User: The target is a type II toxin-antitoxin system HicB family antitoxin from Actinomycetota.

Target sequence: MFDVVIVAESEGGYSVFVPELPSVATQGETIEEARTNAQEAIEGYLEVMHEDGLPIPSVHRDRVAVHAA

Starting nanobody, numbered sequentially: QVQLQESGGGLVQPGGSLRLSCAASGSSRLPNLMGWYRQPPGKQREWVATINILGVTDYADSVKGRFAISRDNAKNTVYLQMNDLKPEDTAVYYCNALLLRRRSWGQGTQVTVSS

Modelled complex:
């Protein structure tokens, strides 16, 4: 299971990135299409990495407190 | 079906520079991931660099700090700037594109680094 971040673009449509897999990104016209495209893009990327014998990058996540103005 | 055309290869002295280009066509959608592989003489093809549709890059350890990948989404073209070239960089360089689950390959461009 991988987290996905779906961002509505001001020009329309959606961009998707995958925090755990920085090389994976895709797009869609609706949130549902973006989610479907993300699944396919993740699967394609993992297949390529496996075929090429390349490691999956290590990714660290953290939370940062901020002060709202 | 994505079609890829490489250019910019050639003969260069050690320490020199080359810039490879790869134009993608045959699809209205931008490839999710584009990149470069190379096949040195008598060896298997090896990964060099990738760049995703949002511009995030990754490199093989052997080329980090010397090579830079970039893309121009308006032209559907990816570039590989190769600096401080070494004889071991001699290879046929192949452009690669991943559109969702399908990989496409160019025909390759020869890079030769020789004294």
């Amino acid at each position: 299971m991988f987290d996905v971040v779906i961002v509505a673009e001001s020009e329309g449509g959606y961009s998707v990135f995958v925090p755990e897999l920085p090389s994976v990104a895709t797009q869609g016209e609706t949130i549902e299409e973006a989610r479907t495209n993300a699944q396919e893009a993740i699967e394609g990327y993992l297949e390529v990495m496996h075929e090429d014998g390349l490691p999956i990058p290590s990714v660290h996540r953290d939370r940062v407190a901020v002060h709202a103005a | 079906q994505v079609q890829l055309q490489e250019s910019g290869g050639g003969l260069v002295q050690p320490g020199g520079s080359l810039r490879l280009s790869c134009a993608a066509s045959g699809s209205s959608r931008l490839p999710n991931l584009m990149g470069w592989y190379r096949q040195p003489p008598g060896k298997q093809r090896e990964w060099v660099a990738t760049i995703n549709i949002l511009g995030v890059t990754d490199y093989a350890d052997s080329v980090k700090g010397r090579f830079a990948i970039s893309r121009d989404n308006a032209k559907n073209t990816v570039y590989l700037q190769m600096n401080d070239l070494k004889p071991e960089d001699t290879a046929v360089y192949y452009c690669n594109a991943l559109l969702l689950r399908r990989r496409s390959w160019g025909q390759g461009t020869q890079v030769t680094v020789s004294s």

Model: All structures and binding outcomes here are computed predictions, not experimental measurements.

User: What do N32L and L33S do in the binder's CDR1?

Model: The pair ranks far worse than the start. N32 hydrogen-bonds to target T26 and the backbone of A25, while L33 rests against target S23 and Y45. The mutant has no reliable pose, and either loss could be responsible.

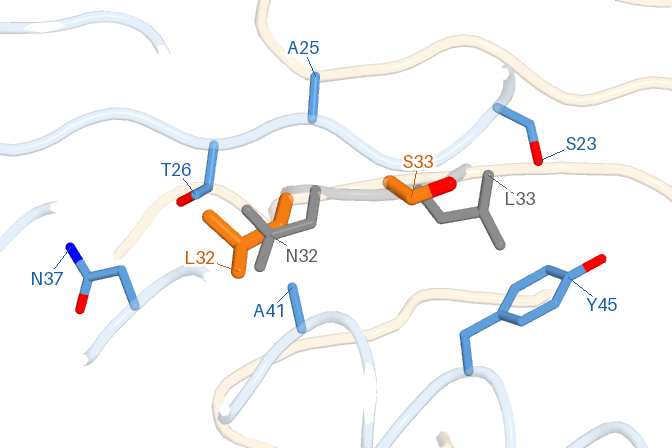
N32L and L33S near target S23, A25, T26 and Y45, with old side chains gray, new ones orange and target residues blue. These views use one predicted model apiece and draw its polar contacts as dashes; the text counts only contacts that most of the models share.

User: And L33D alone?

Model: It is predicted to bind far worse, with no dependable placement. A short, charged aspartate is probably a poor substitute for leucine against the ring of target Y45.

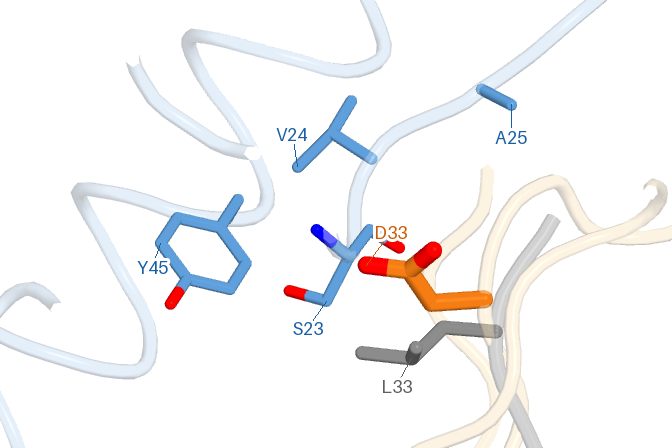
L33D near target S23 and Y45.

User: What about L33R, with L100G in CDR3?

Model: This ranks better and becomes the best design so far. R33 keeps the packing on target Y45, though not S23. G100 gives up leucine's contact with target N37 and only grazes E40 and G44, while binder R29 gains a salt bridge to target E40. Removing the leucine may make room for that bridge, but neither mutation is tested alone.

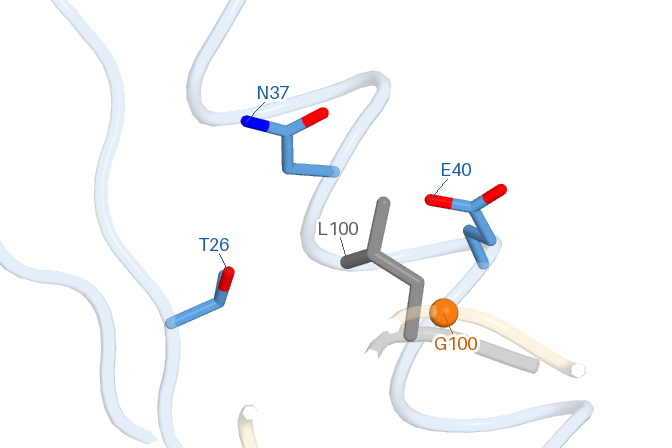
L100G near target T26, N37 and E40.

User: Building on that, R29H and R101E?

Model: They underperform badly in silico, leaving no trustworthy pose. Binder R29 pairs with target E40, and R101 in CDR3 with target E43 and E47. Histidine is mostly uncharged and glutamate reverses the charge, so both plausibly suit this acidic helix less well.

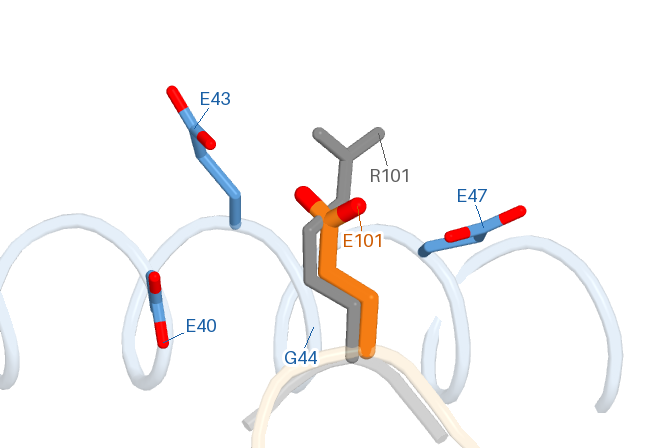
R101E near target E40, E43, G44 and E47.

User: How do N32Y and R33M fare?

Model: They rank worse. Where N32 now only brushes the target, Y32 packs against T26, E40 and A41 and hydrogen-bonds to E40. M33 keeps target Y45 and adds S23. However, binder N52 loses its hydrogen bond to the target's P22 backbone, and R101 leaves target G44, so the new contacts may come at their neighbors' expense.

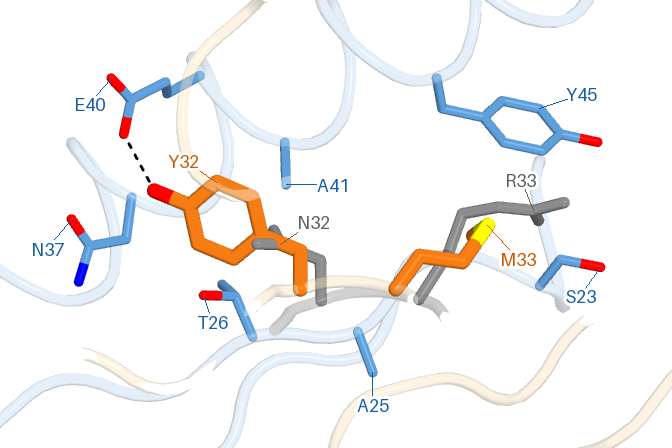
N32Y and R33M near target S23, T26, E40, A41 and Y45.

User: R29S with N32F?

Model: This is expected to hurt greatly, and the binder has no convincing pose. Serine cannot reproduce R29's salt bridge to target E40, and phenylalanine may crowd the spot where N32 skims target A25, T26 and A41.

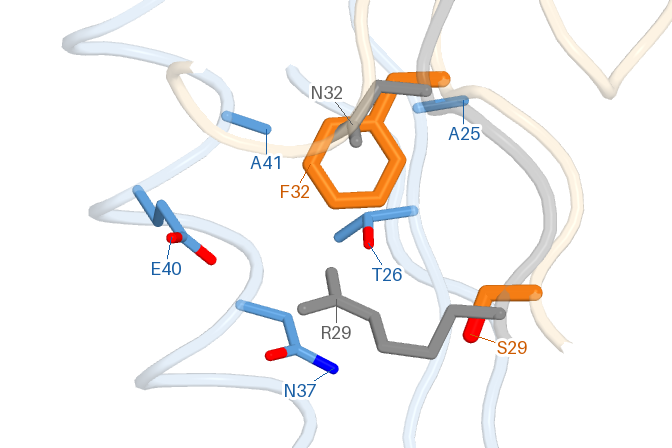
N32F and R29S near target A25, T26, E40 and A41.

User: What does R102D do in CDR3?

Model: It is predicted to be neutral and is not kept. Neither side chain touches the target consistently, which probably explains why a charge reversal is tolerated here.

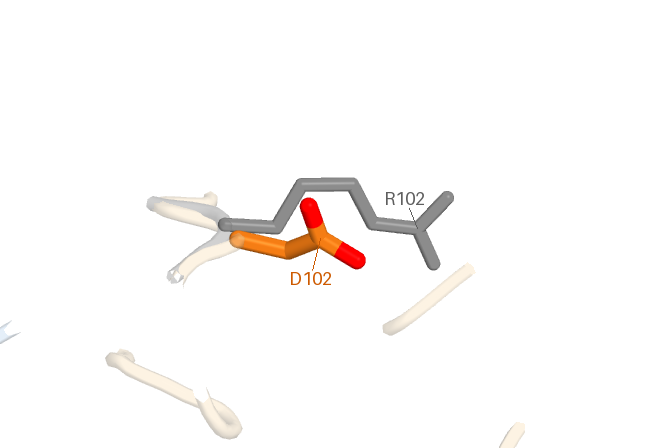
R102D, with no target residue close enough to draw.

User: And L98F with G100A, in the same loop?

Model: The pair ranks far worse, without a reliable pose. Binder L98 fits against target G44 and V48, and G100 lies lightly against target E40 and G44. Both replacements add bulk, which may disturb the loop's fit on the helix.

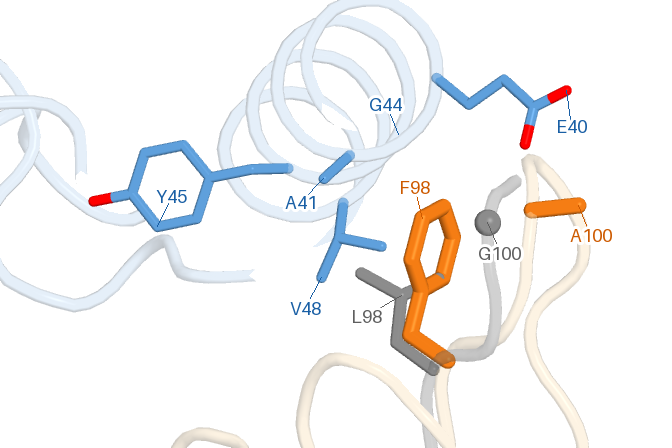
L98F and G100A near target E40, G44 and V48.

User: What about R29K and G100T?

Model: Predicted binding is far worse. K29 remains positive but loses the bridge to target E40 and finds no stable partner. T100, like glycine, just grazes target E40 and G44. Binder N32 gains a hydrogen bond to target T26, but R101 stops packing on target E40 and G44. Arginine's reach may matter, or threonine may shift the loop.

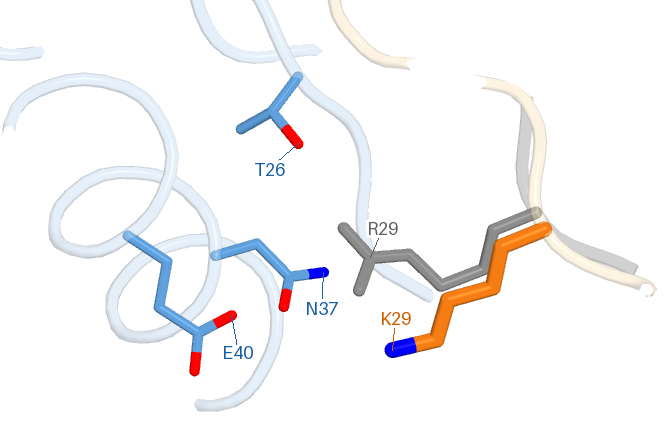
R29K near target T26, N37 and E40.

User: How does N52W in CDR2 do?

Model: It underperforms in silico. N52 hydrogen-bonds to the backbone of target P22 and S23; tryptophan instead packs on target S23, Y45 and M49. Binder R33 trades target Y45 for V48 and a salt bridge with D52, N32 bonds to the target's A25 backbone, and I53 loses target Q27. The gains apparently do not repay the lost backbone bonds and the rearrangement.

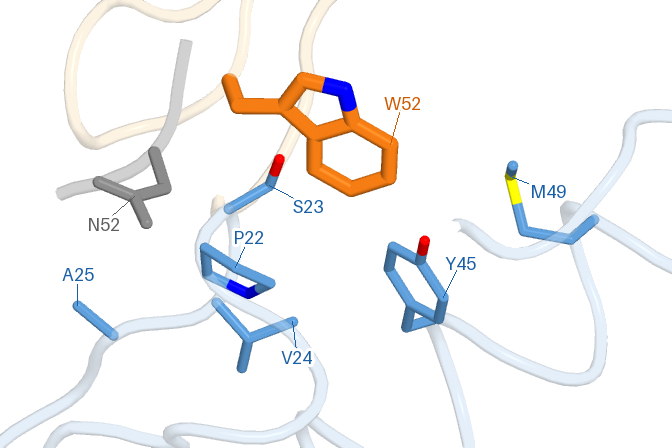
N52W near target P22, S23, Y45 and M49.

User: And R103M in CDR3?

Model: It is predicted to be strongly deleterious, with no credible pose. R103 lies against target V48 and forms salt bridges with E51 and D52. Methionine offers a long nonpolar chain but no charge, suggesting that those bridges are important.

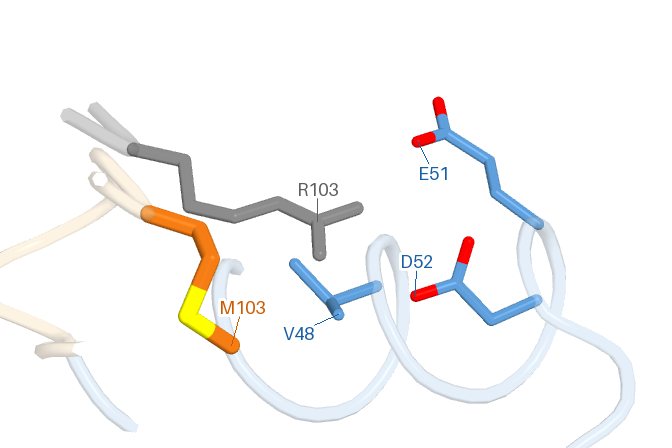
R103M near target V48, E51 and D52.

User: What happens with R33G and I53Y?

Model: They rank far worse. G33 loses arginine's packing on target Y45. In CDR2, Y53 keeps isoleucine's contacts with target A25, T26 and Q27 and adds a hydrogen bond to Q27, while binder N32 settles against target A41. Uncovering Y45 is a plausible cost, though tyrosine's bulk could contribute.

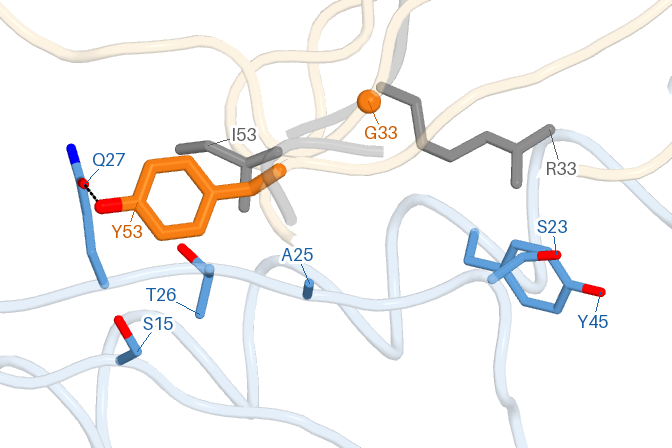
I53Y and R33G near target A25, T26, Q27 and Y45.

User: What about N32D?

Model: It outperforms the best design so far in silico and takes its place. Asparagine's glancing contacts give way to a hydrogen bond from D32 to target T26. Binder R29 swaps its bridge to target E40 for a hydrogen bond to T26 and packing on N37, and R33 bonds to the target's S23 backbone. Aspartate may organize the neighboring arginines, even though the target is itself acidic.

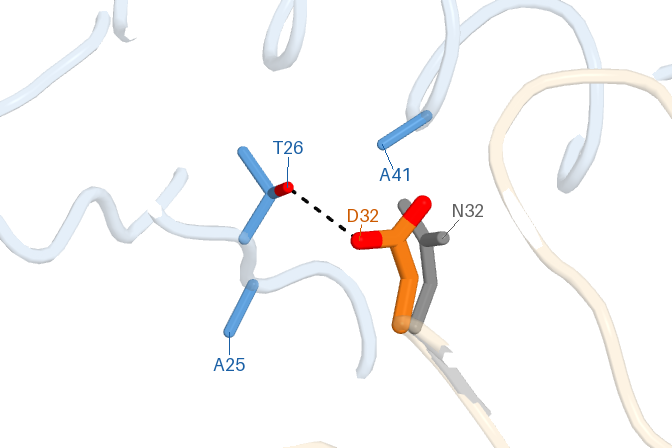
N32D near target A25, T26 and A41.

User: From there, binder L54I and L98S?

Model: These are expected to hurt. In CDR2, I54 retains target A25 and adds F17, but S98 only skims target V48, where leucine packs on both G44 and V48. Binder R33 also loses its bond to the target's S23 backbone. Reduced packing on the helix may outweigh the gain at F17.

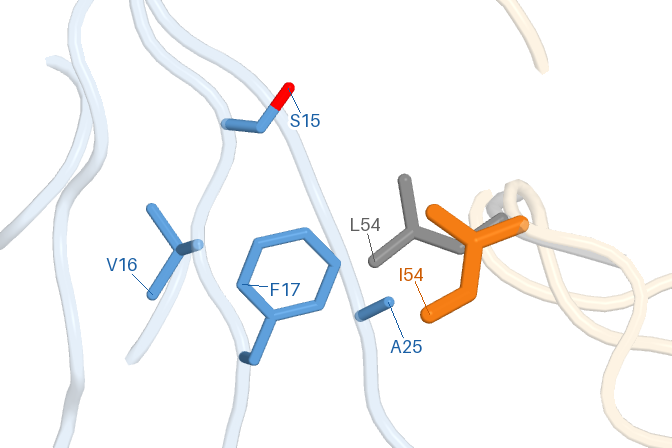
Binder L54I near target F17 and A25.

User: G100N with R103Y?

Model: The design ranks far worse and cannot be placed reliably. Tyrosine removes the charge that pairs R103 with target E51 and D52, as methionine does. Asparagine also adds a side chain where G100 passes close to target E40, A41 and G44.

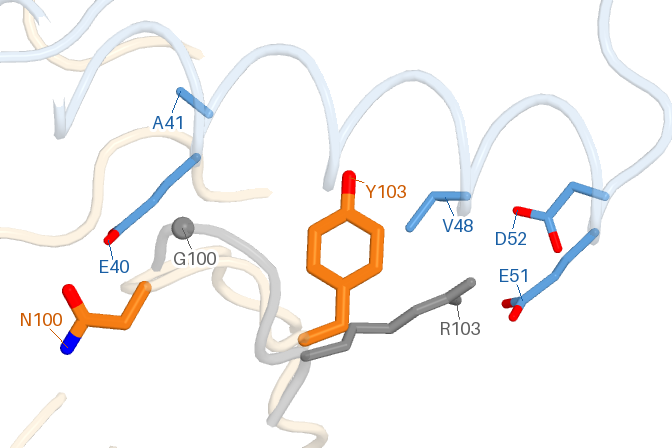
R103Y and G100N near target E40, A41, V48, E51 and D52.

User: And I53V with T57P in CDR2?

Model: Together they are predicted to be beneficial, giving a new best design so far. V53 packs on target A25, T26 and Q27 just as isoleucine does, and neither T57 nor P57 makes a lasting contact. Binder L54 gains packing on target S15, and binder D58 a hydrogen bond to target S23. The loop may settle differently, but the credit cannot be divided.

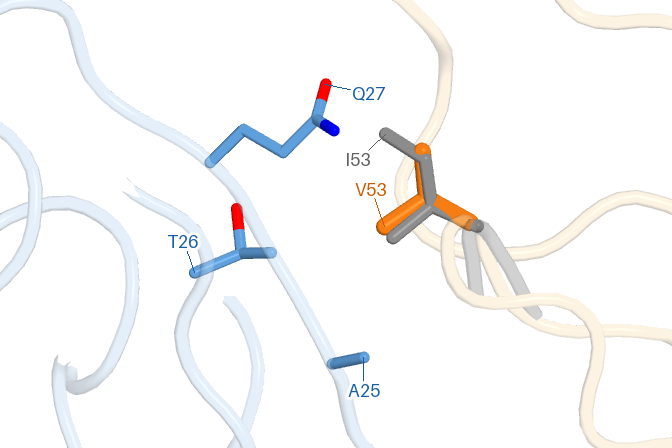
I53V near target A25, T26 and Q27.

User: What do D32S and R33I do to that design?

Model: It is predicted to bind far worse. S32 loses the hydrogen bond to target T26 and only brushes A25 and A41. I33 still packs on target Y45 but loses the S23 backbone bond, as does binder N52. Binder R29 leaves target T26 and N37 and returns to E40. Packing alone seems unable to replace this polar network.

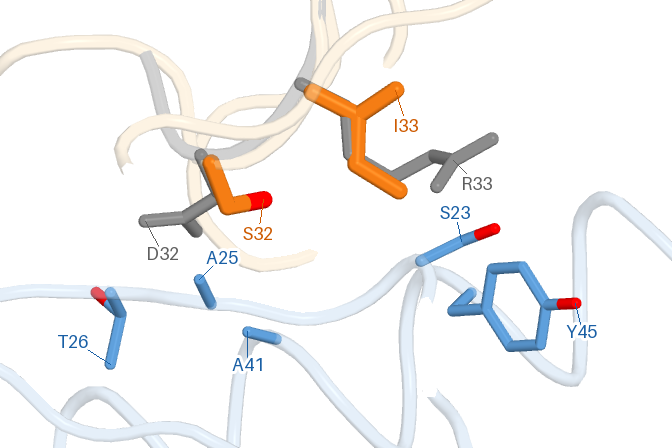
D32S and R33I near target S23, A25, T26, A41 and Y45.

User: Which design is best overall?

Model: The one carrying N32D, L33R, I53V, T57P and L100G. It ranks far better than the start, and its interface is predicted with confidence.

Final sequence: QVQLQESGGGLVQPGGSLRLSCAASGSSRLPDRMGWYRQPPGKQREWVATINVLGVPDYADSVKGRFAISRDNAKNTVYLQMNDLKPEDTAVYYCNALLGRRRSWGQGTQVTVSS

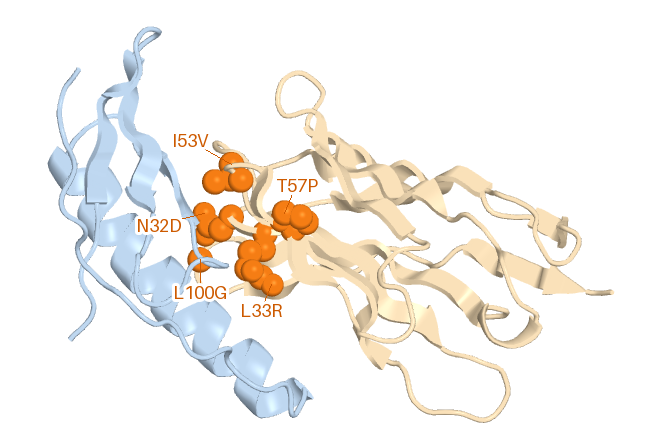
The final complex, with the target pale blue, the binder pale orange and side chains that differ from the start as orange spheres.

User: What does this target want from a binder?

Model: The predictions favor arginines facing its acidic helix, with binder R101 at target E47 and R103 at E51 and D52. Binder L98 covers target G44 and V48. In the framework, Y37 hydrogen-bonds to target D52 and W47 packs on target L54, though neither is varied.

Along target P22 to Q27, the predictions favor hydrogen bonding: binder R29 and D32 to T26, N52 to the P22 and S23 backbone, and D58 to S23. Binder R33 both bonds to that backbone and covers target Y45, while V53 and L54 supply modest nonpolar packing around target A25.

They disfavor removing R103's charge, aspartate at binder position 33 and tryptophan at 52. Less certainly, since these mutations come in pairs, they disfavor replacing R29 or R101, bulky residues at 32, tiny ones at 33, resizing L98 and restoring a side chain at 100. Extra contacts are not expected to help when they displace these interactions.